Designing a minibinder against a Nocardiopsaceae phage tail fiber protein

The target, a Nocardiopsaceae phage tail fiber protein or one domain of it: MAFTNNLFHPMLSAAASTAVEASLHTAAPDGDGSDEVSGGEYERLPVSWESPAGGSIAATGELAFSTPAMTGDTEVTHVGLRDAEGNWLGPVPLAQAQPSPTPSVVTVEPLVLDMAAGVATARARVKKK

The starting binder: SGLFRPMFDAAREALREMPPDGSVTLRMEERADTVVLEAYDDSSDSDKPLGSLSFPRDWVKDDDPETIRILR

Predicted complex (target, then binder):
């Protein structure tokens, strides 16, 4: 039996009100959010969240990051979550790493915290600029 | 990392307002690369939790583990 909504939903609502910015990373980040993408038109993006439902919460819509040309077989592997001041909160791995050999848009959708399943997940795709 | 703390604080507040028949113990255990939050029904004979969530250890700050082990 899953956690009751009386516990999961307040917890997820707290996460939604705290984790309001996202970043991209090229390796599993450390506790300070290491290996963040940099350069070109890359900027961190704001995140908003749907209301919790069924023990999970999903980011509203998609996160469309501008990524620079990344060389040396470098790929985007994780989304990082950050608070309103940019402080590191923790990583979410991508289901599949995404290359950006030329300036591109890496779109993350969905981004989900699922306490009923006990996982946080993200999927991304890439499109050349 | 710090996403665990605001979630944990919300769980503590929710527990303070639960009716007696909804008594639940939150237990957090550190594993090698993850931290697991489990909820147990205090009235159940079952060893199985009502549910669980795994966090990367990086979501939990050093001072969180001491507080978490007393989530009852």
């Amino acid at each position: 039996m899953a956690f009751t909504n009386n516990l999961f939903h307040p917890m997820l609502s707290a996460a939604a009100s705290t984790a309001v910015e996202a970043s991209l990373h090229t390796a599993a980040p450390d506790g300070d959010g290491s290996d963040e993408v940099s350069g070109g038109e890359y900027e961190r993006l704001p995140v908003s969240w749907e209301s919790p439902a069924g023990g999970s919460i999903a980011a509203t819509g998609e996160l469309a990051f501008s990524t620079p040309a990344m060389t040396g077989d470098t790929e985007v592997t994780h989304v990082g979550l950050r608070d309103a001041e940019g402080n590191w909160l923790g990583p979410v791995p991508l289901a599949q790493a995404q290359p950006s050999p030329t300036p591109s848009v890496v779109t993350v959708e969905p981004l989900v915290l699922d306490m009923a399943a006990g996982v946080a997940t993200a999927r991304a795709r890439v499109k050349k600029k | 990392s710090g996403l665990f703390r605001p979630m944990f604080d919300a769980a503590r507040e929710a527990l303070r307002e639960m009716p007696p028949d909804g008594s639940v113990t939150l237990r957090m255990e550190e594993r090698a690369d993850t931290v697991v939050l489990e909820a147990y029904d205090d009235s159940s004979d079952s060893d199985k939790p009502l549910g669980s969530l795994s966090f990367p250890r990086d979501w939990v700050k050093d001072d969180d583990p001491e507080t978490i082990r007393i989530l009852r």

All structures and effects on binding here come from computer prediction and are presumably fair guesses, but none has been measured.

1. What does Met7→Phe do in the binder's first helix? It is predicted to destabilize the complex severely. Met7 lies against the target's Met11, Ala15 and Met115, while the variant has no reliable bound position. A rigid ring probably cannot fit where methionine bends.

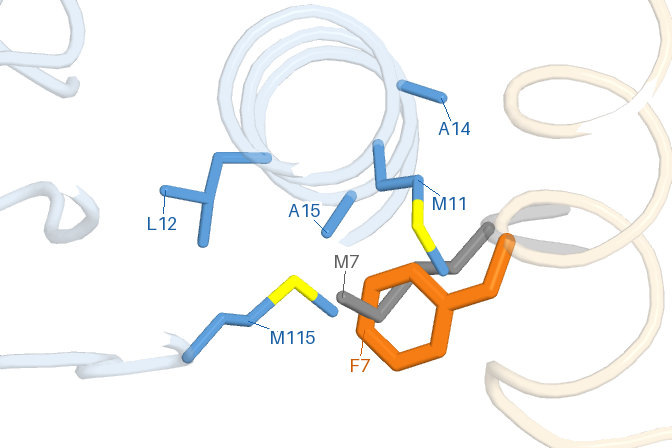
Met7→Phe near target Met11, Ala15 and Met115, with the old side chain gray, the new one orange and target residues blue. In every panel, a dashed line is a polar contact in that particular model; the discussion ignores those that don't recur across predictions.

2. How does Leu53→Val fare in the third strand? It is predicted to be harmless. Leucine only grazes the target's Met115, whereas valine meets its Leu7, Phe8 and Met11. The added contact brings no clear gain, and the starting design remains the running best.

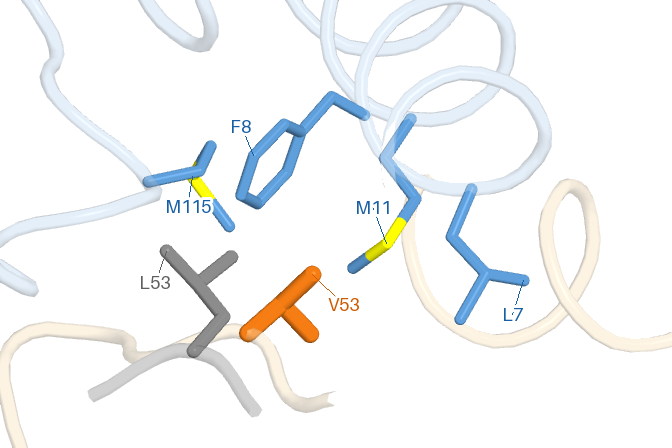
Leu53→Val near target Leu7, Phe8, Met11 and Met115, with the old binder laid onto the new pose.

3. What about Gly2→Ser, in the opening loop? This edit is predicted to be helpful, and the variant becomes the running best. Glycine brushes the target's Trp88 and Leu89, serine brushes only Leu89, and binder Leu3 loses its backbone hydrogen bond to that leucine. The contacts do not explain the gain.

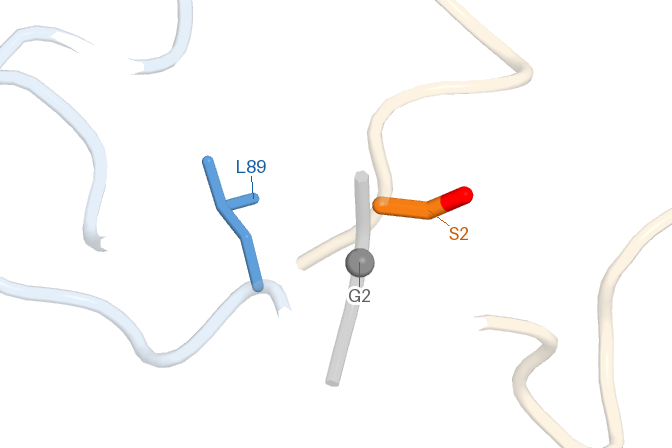
Gly2→Ser beside target Leu89.

4. What does Met7→Phe do with Ser2 in place? The prediction is that it is very harmful. Methionine rests on the target's Met11 and Ala15, but with phenylalanine the binder cannot be placed with any certainty. The ring seems no easier to accommodate in this background.

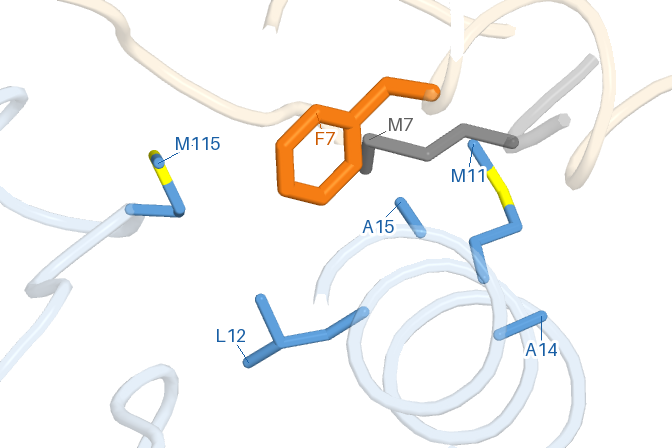
Met7→Phe near target Met11, Ala15 and Met115.

5. And Ser1→Gln/Met7→Phe, which also changes the binder's tip? The pair is predicted to destabilize the complex greatly. In the running best, Ser1 hydrogen-bonds to the target's Asp83 and touches its Asn87. The variant has no dependable pose, and since Phe7 alone has that effect, glutamine cannot be judged.

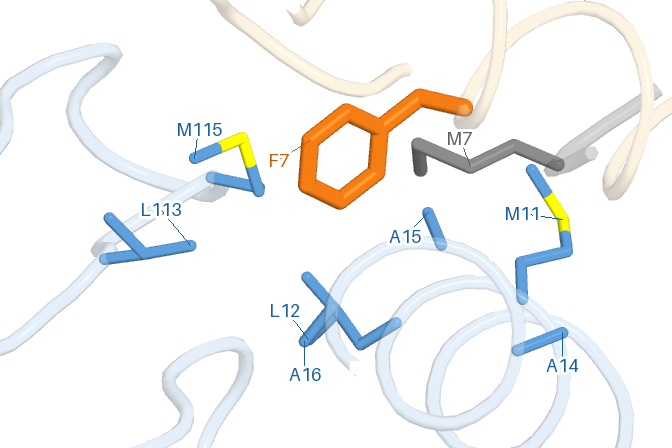
Met7→Phe near target Met11, Ala15, Leu113 and Met115.

6. How does the first helix take Ala10→Gly? The edit is predicted to be harmful. Alanine sits against the target's Pro10, which glycine hardly reaches, although binder Pro6 gains contact with target Ala14. Removing the methyl group probably costs both packing and helix stability.

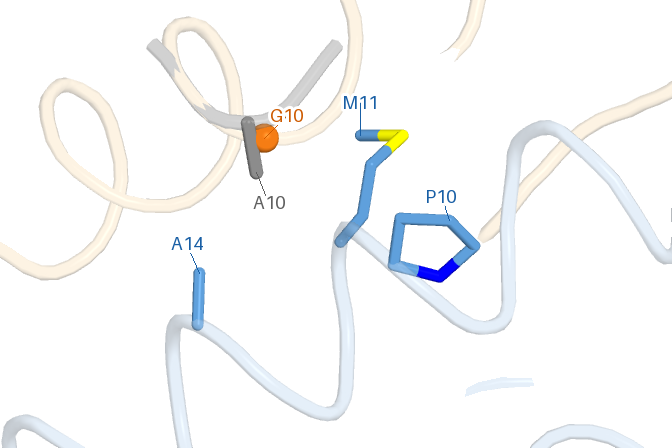
Ala10→Gly near target Pro10, Met11 and Ala14.

7. What happens with Met7→Leu? It is predicted to destabilize the complex. Leucine keeps the target's Met11 but trades its Ala15 for Met115. Binder Ala10 shifts from target Pro10 to Met11, binder Leu15 leaves target Leu7, and binder Ser54 loses its backbone hydrogen bond to Met115. Together with the phenylalanine results, this suggests that the site prefers a flexible, unbranched chain.

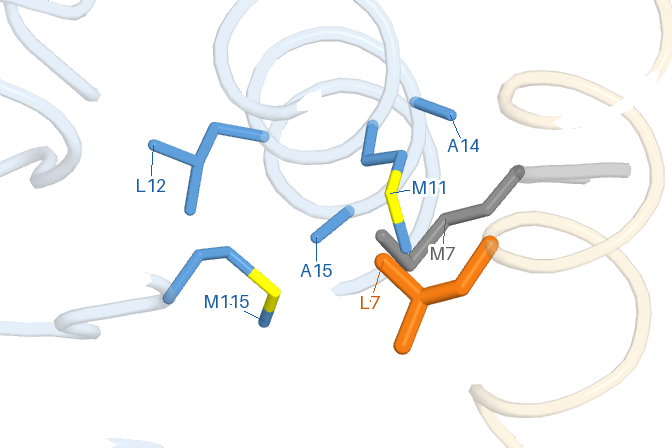
Met7→Leu near target Met11, Ala15 and Met115.

8. What comes of Met7→Phe/Ala39→Ile, spanning the first helix and second strand? The combination is predicted to be highly harmful. Ala39 touches the target's Phe8 in the running best, but the variant's placement is too uncertain to assign contacts. Phe7 is enough to account for that, so isoleucine's own effect is unknown.

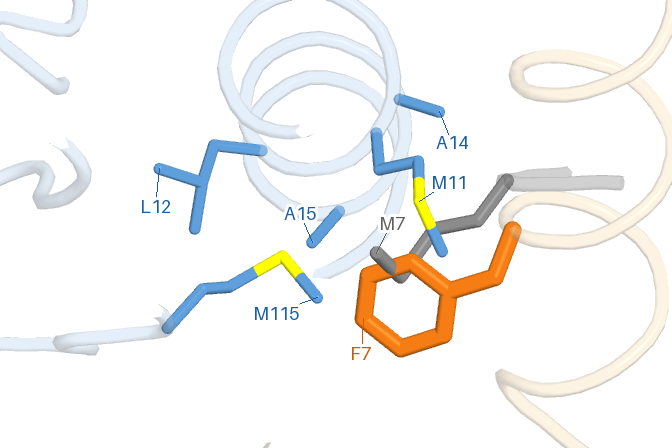
Met7→Phe near target Met11, Leu12, Ala15 and Met115.

9. How does Leu37→Pro/Lys61→Met fare, in the second strand and a later loop? Together the edits are predicted to destabilize the complex. Leu37 lies against the target's Met11 and Lys61 hydrogen-bonds to the backbone of its Trp88, while neither replacement keeps a lasting contact. Proline tends to disrupt strands and methionine cannot supply lysine's bond, so either could contribute.

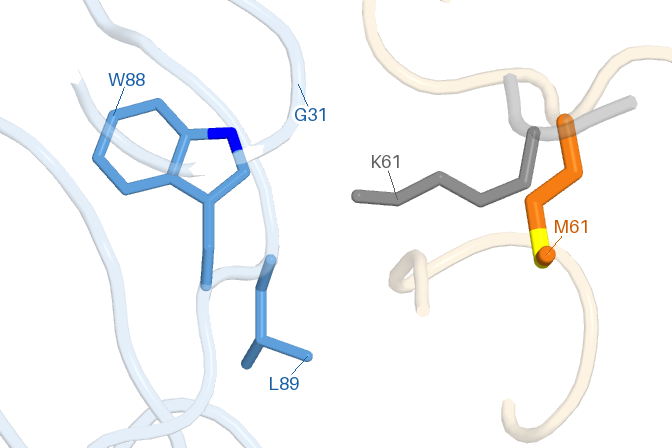
Lys61→Met near target Gly31, Trp88 and Leu89.

10. What does Phe55→Ile/Pro56→Thr do to the third strand? The predicted effect is harmful. Position 55 loses the target's Met115, and position 56 moves from its Gly118 and Val119 to Pro91. The backbone hydrogen bond to Met115 passes from binder Ser54 to Ser52, and binder Leu53 leaves target Phe8 and Met11. The strand appears to slip along the target, though neither edit can be singled out.

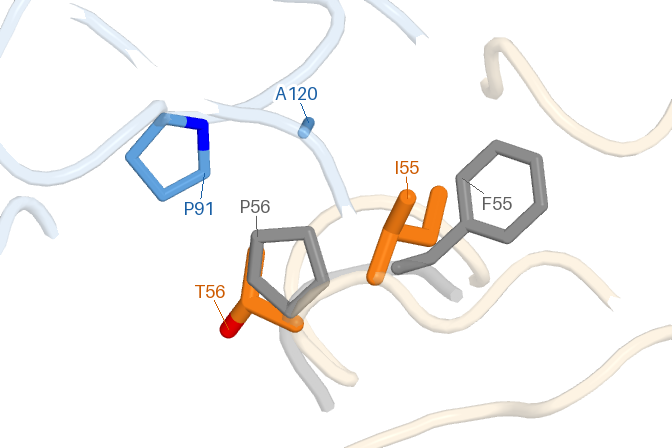
Phe55→Ile/Pro56→Thr near target Pro91 and Ala120, with the old binder laid onto the new pose.

11. What about Leu50→Ile, earlier in that strand? The swap is predicted to be harmful. Leucine skims the target's Thr4, whereas isoleucine settles against its Phe3. That looks like a useful hydrophobic pairing, so the contacts leave the result unexplained.

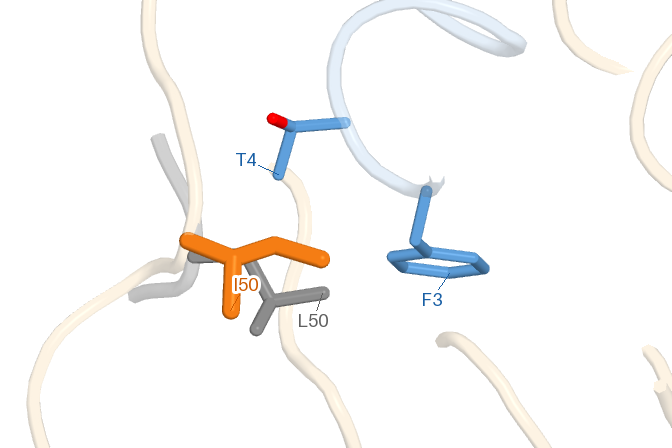
Leu50→Ile near target Phe3 and Thr4, with the old binder laid onto the new pose.

12. How does Ala11→Ile fare in the first helix? It is predicted to destabilize the complex sharply. Both side chains touch the target's Met11, but binder Phe55 loses target Met115, while binder Lys61 gains a hydrogen bond to the backbone of target Gly31. The extra bulk may wedge neighboring surfaces apart.

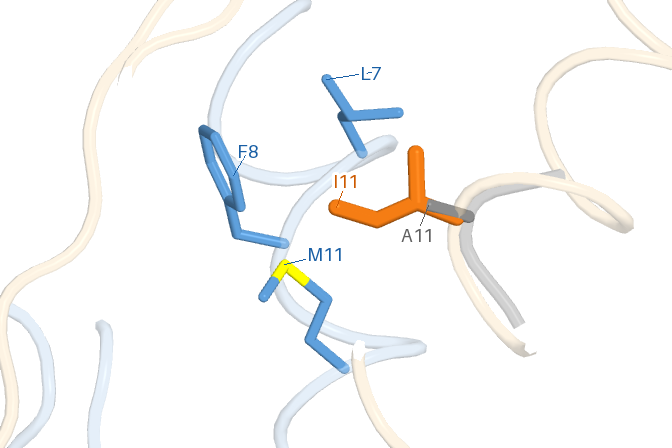
Ala11→Ile near target Leu7, Phe8 and Met11.

13. What follows from Pro6→Ile/Leu50→Phe, in the first helix and third strand? The pair is predicted to stabilize the complex and joins Ser2 in the running best. Proline touches the target's Thr18, while isoleucine also reaches its Ala14 and Leu89. Phe50 meets target Phe3 in place of a faint contact with Thr4. Binder Leu3 regains its backbone hydrogen bond to Leu89, and binder Met7 and Phe55 add target Leu12 and Met11, respectively, though binder Leu3 and Ala10 give up some packing. A more regular helix and an aromatic pairing could both help, but neither edit is tested alone.

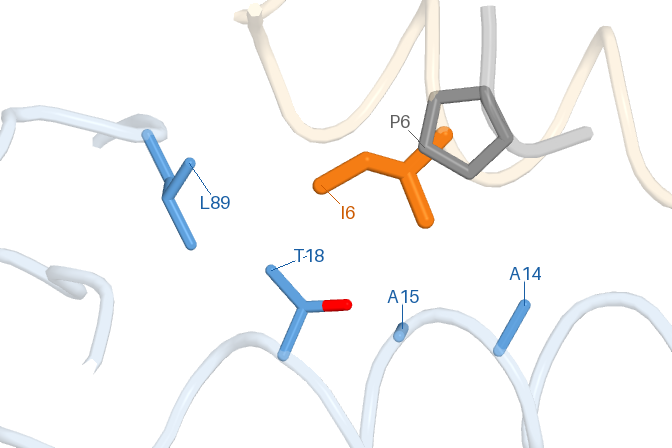
Pro6→Ile near target Ala14, Ala15, Thr18 and Leu89, with the old binder laid onto the new pose.

14. What does Leu53→Glu do in the third strand? It is predicted to be very harmful. Leucine now nestles among the target's Phe3, Leu7, Phe8 and Met11, and glutamate keeps only the phenylalanines. Binder Leu15 and Phe50 also lose target Phe3. Since valine is tolerated here in the starting design, the likely cost is burying a charge in an oily patch.

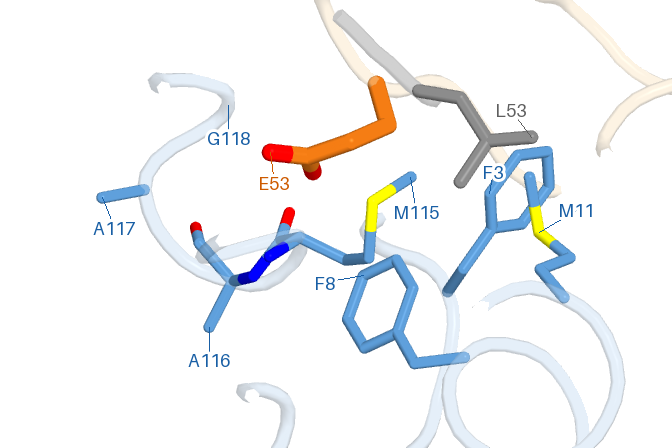
Leu53→Glu near target Phe3, Phe8, Met11 and Met115.

15. And Ala11→His/Lys61→Met, in the first helix and the later loop? Strong destabilization of the complex is predicted. Histidine touches the target's Leu7 as well as Met11, while methionine replaces the hydrogen bond to target Trp88 with only glancing contacts. Binder Ile6, Ala14 and Leu53 lose target Leu89, Pro10 and Leu7, respectively. Crowding at position 11 would fit the isoleucine result, but the lost bond may matter too.

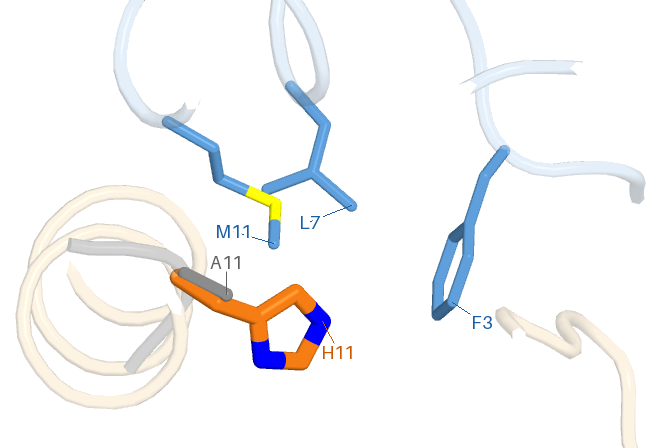
Ala11→His near target Phe3, Leu7 and Met11.

16. How does Gly51→Phe fare in the third strand? The edit is predicted to be severely harmful. Glycine lies lightly against the target's Met1 and Phe3, whereas the ring presses on its Leu7 and Phe8. Binder Leu53 loses target Phe3 and gains Met115, and binder Ile6 and Met7 lose target Leu89 and Leu12. The ring probably displaces packing that serves the complex better.

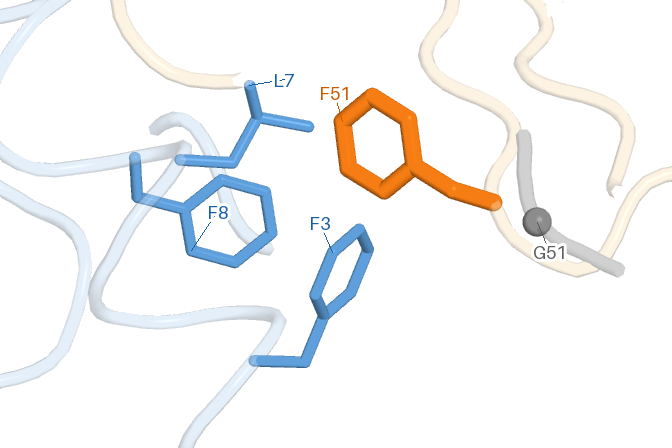
Gly51→Phe near target Phe3, Leu7 and Phe8.

The best design overall carries Gly2→Ser/Pro6→Ile/Leu50→Phe and is predicted to form a far more stable complex than the starting binder, with a confidently modelled interface.

Its sequence: SSLFRIMFDAAREALREMPPDGSVTLRMEERADTVVLEAYDDSSDSDKPFGSLSFPRDWVKDDDPETIRILR

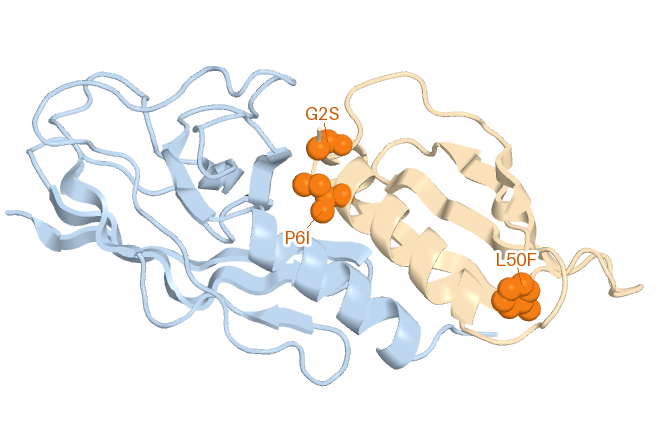
The whole final complex, with the target pale blue, the binder pale orange and side chains that differ from the start as orange spheres.

What does this target want from a binder? The predictions favor a closely fitted hydrophobic surface. In the binder's first helix, that means flexible methionine at position 7 against target Met11, Leu12, Ala15 and Met115, with Leu3 and Ile6 against target Leu89, and alanine at positions 10 and 11. In the strands, they favor a nonpolar residue at 53 against target Phe3, Leu7, Phe8 and Met11, glycine at 51, and Phe55 and Pro56 along target Met115, Gly118 and Val119. Binder Trp59 and Lys61 add hydrogen bonds to the backbone of target Pro91 and Trp88. Phe50 is favored as part of a pair with Ile6, and Ser2 for reasons that remain unclear.

The predictions argue against phenylalanine or leucine at binder position 7, glycine at 10, bulk at 11 or 51, isoleucine at 50 and glutamate at 53. A side chain that touches more of this target can still lower the predicted stability, especially when its neighbors lose their own contacts.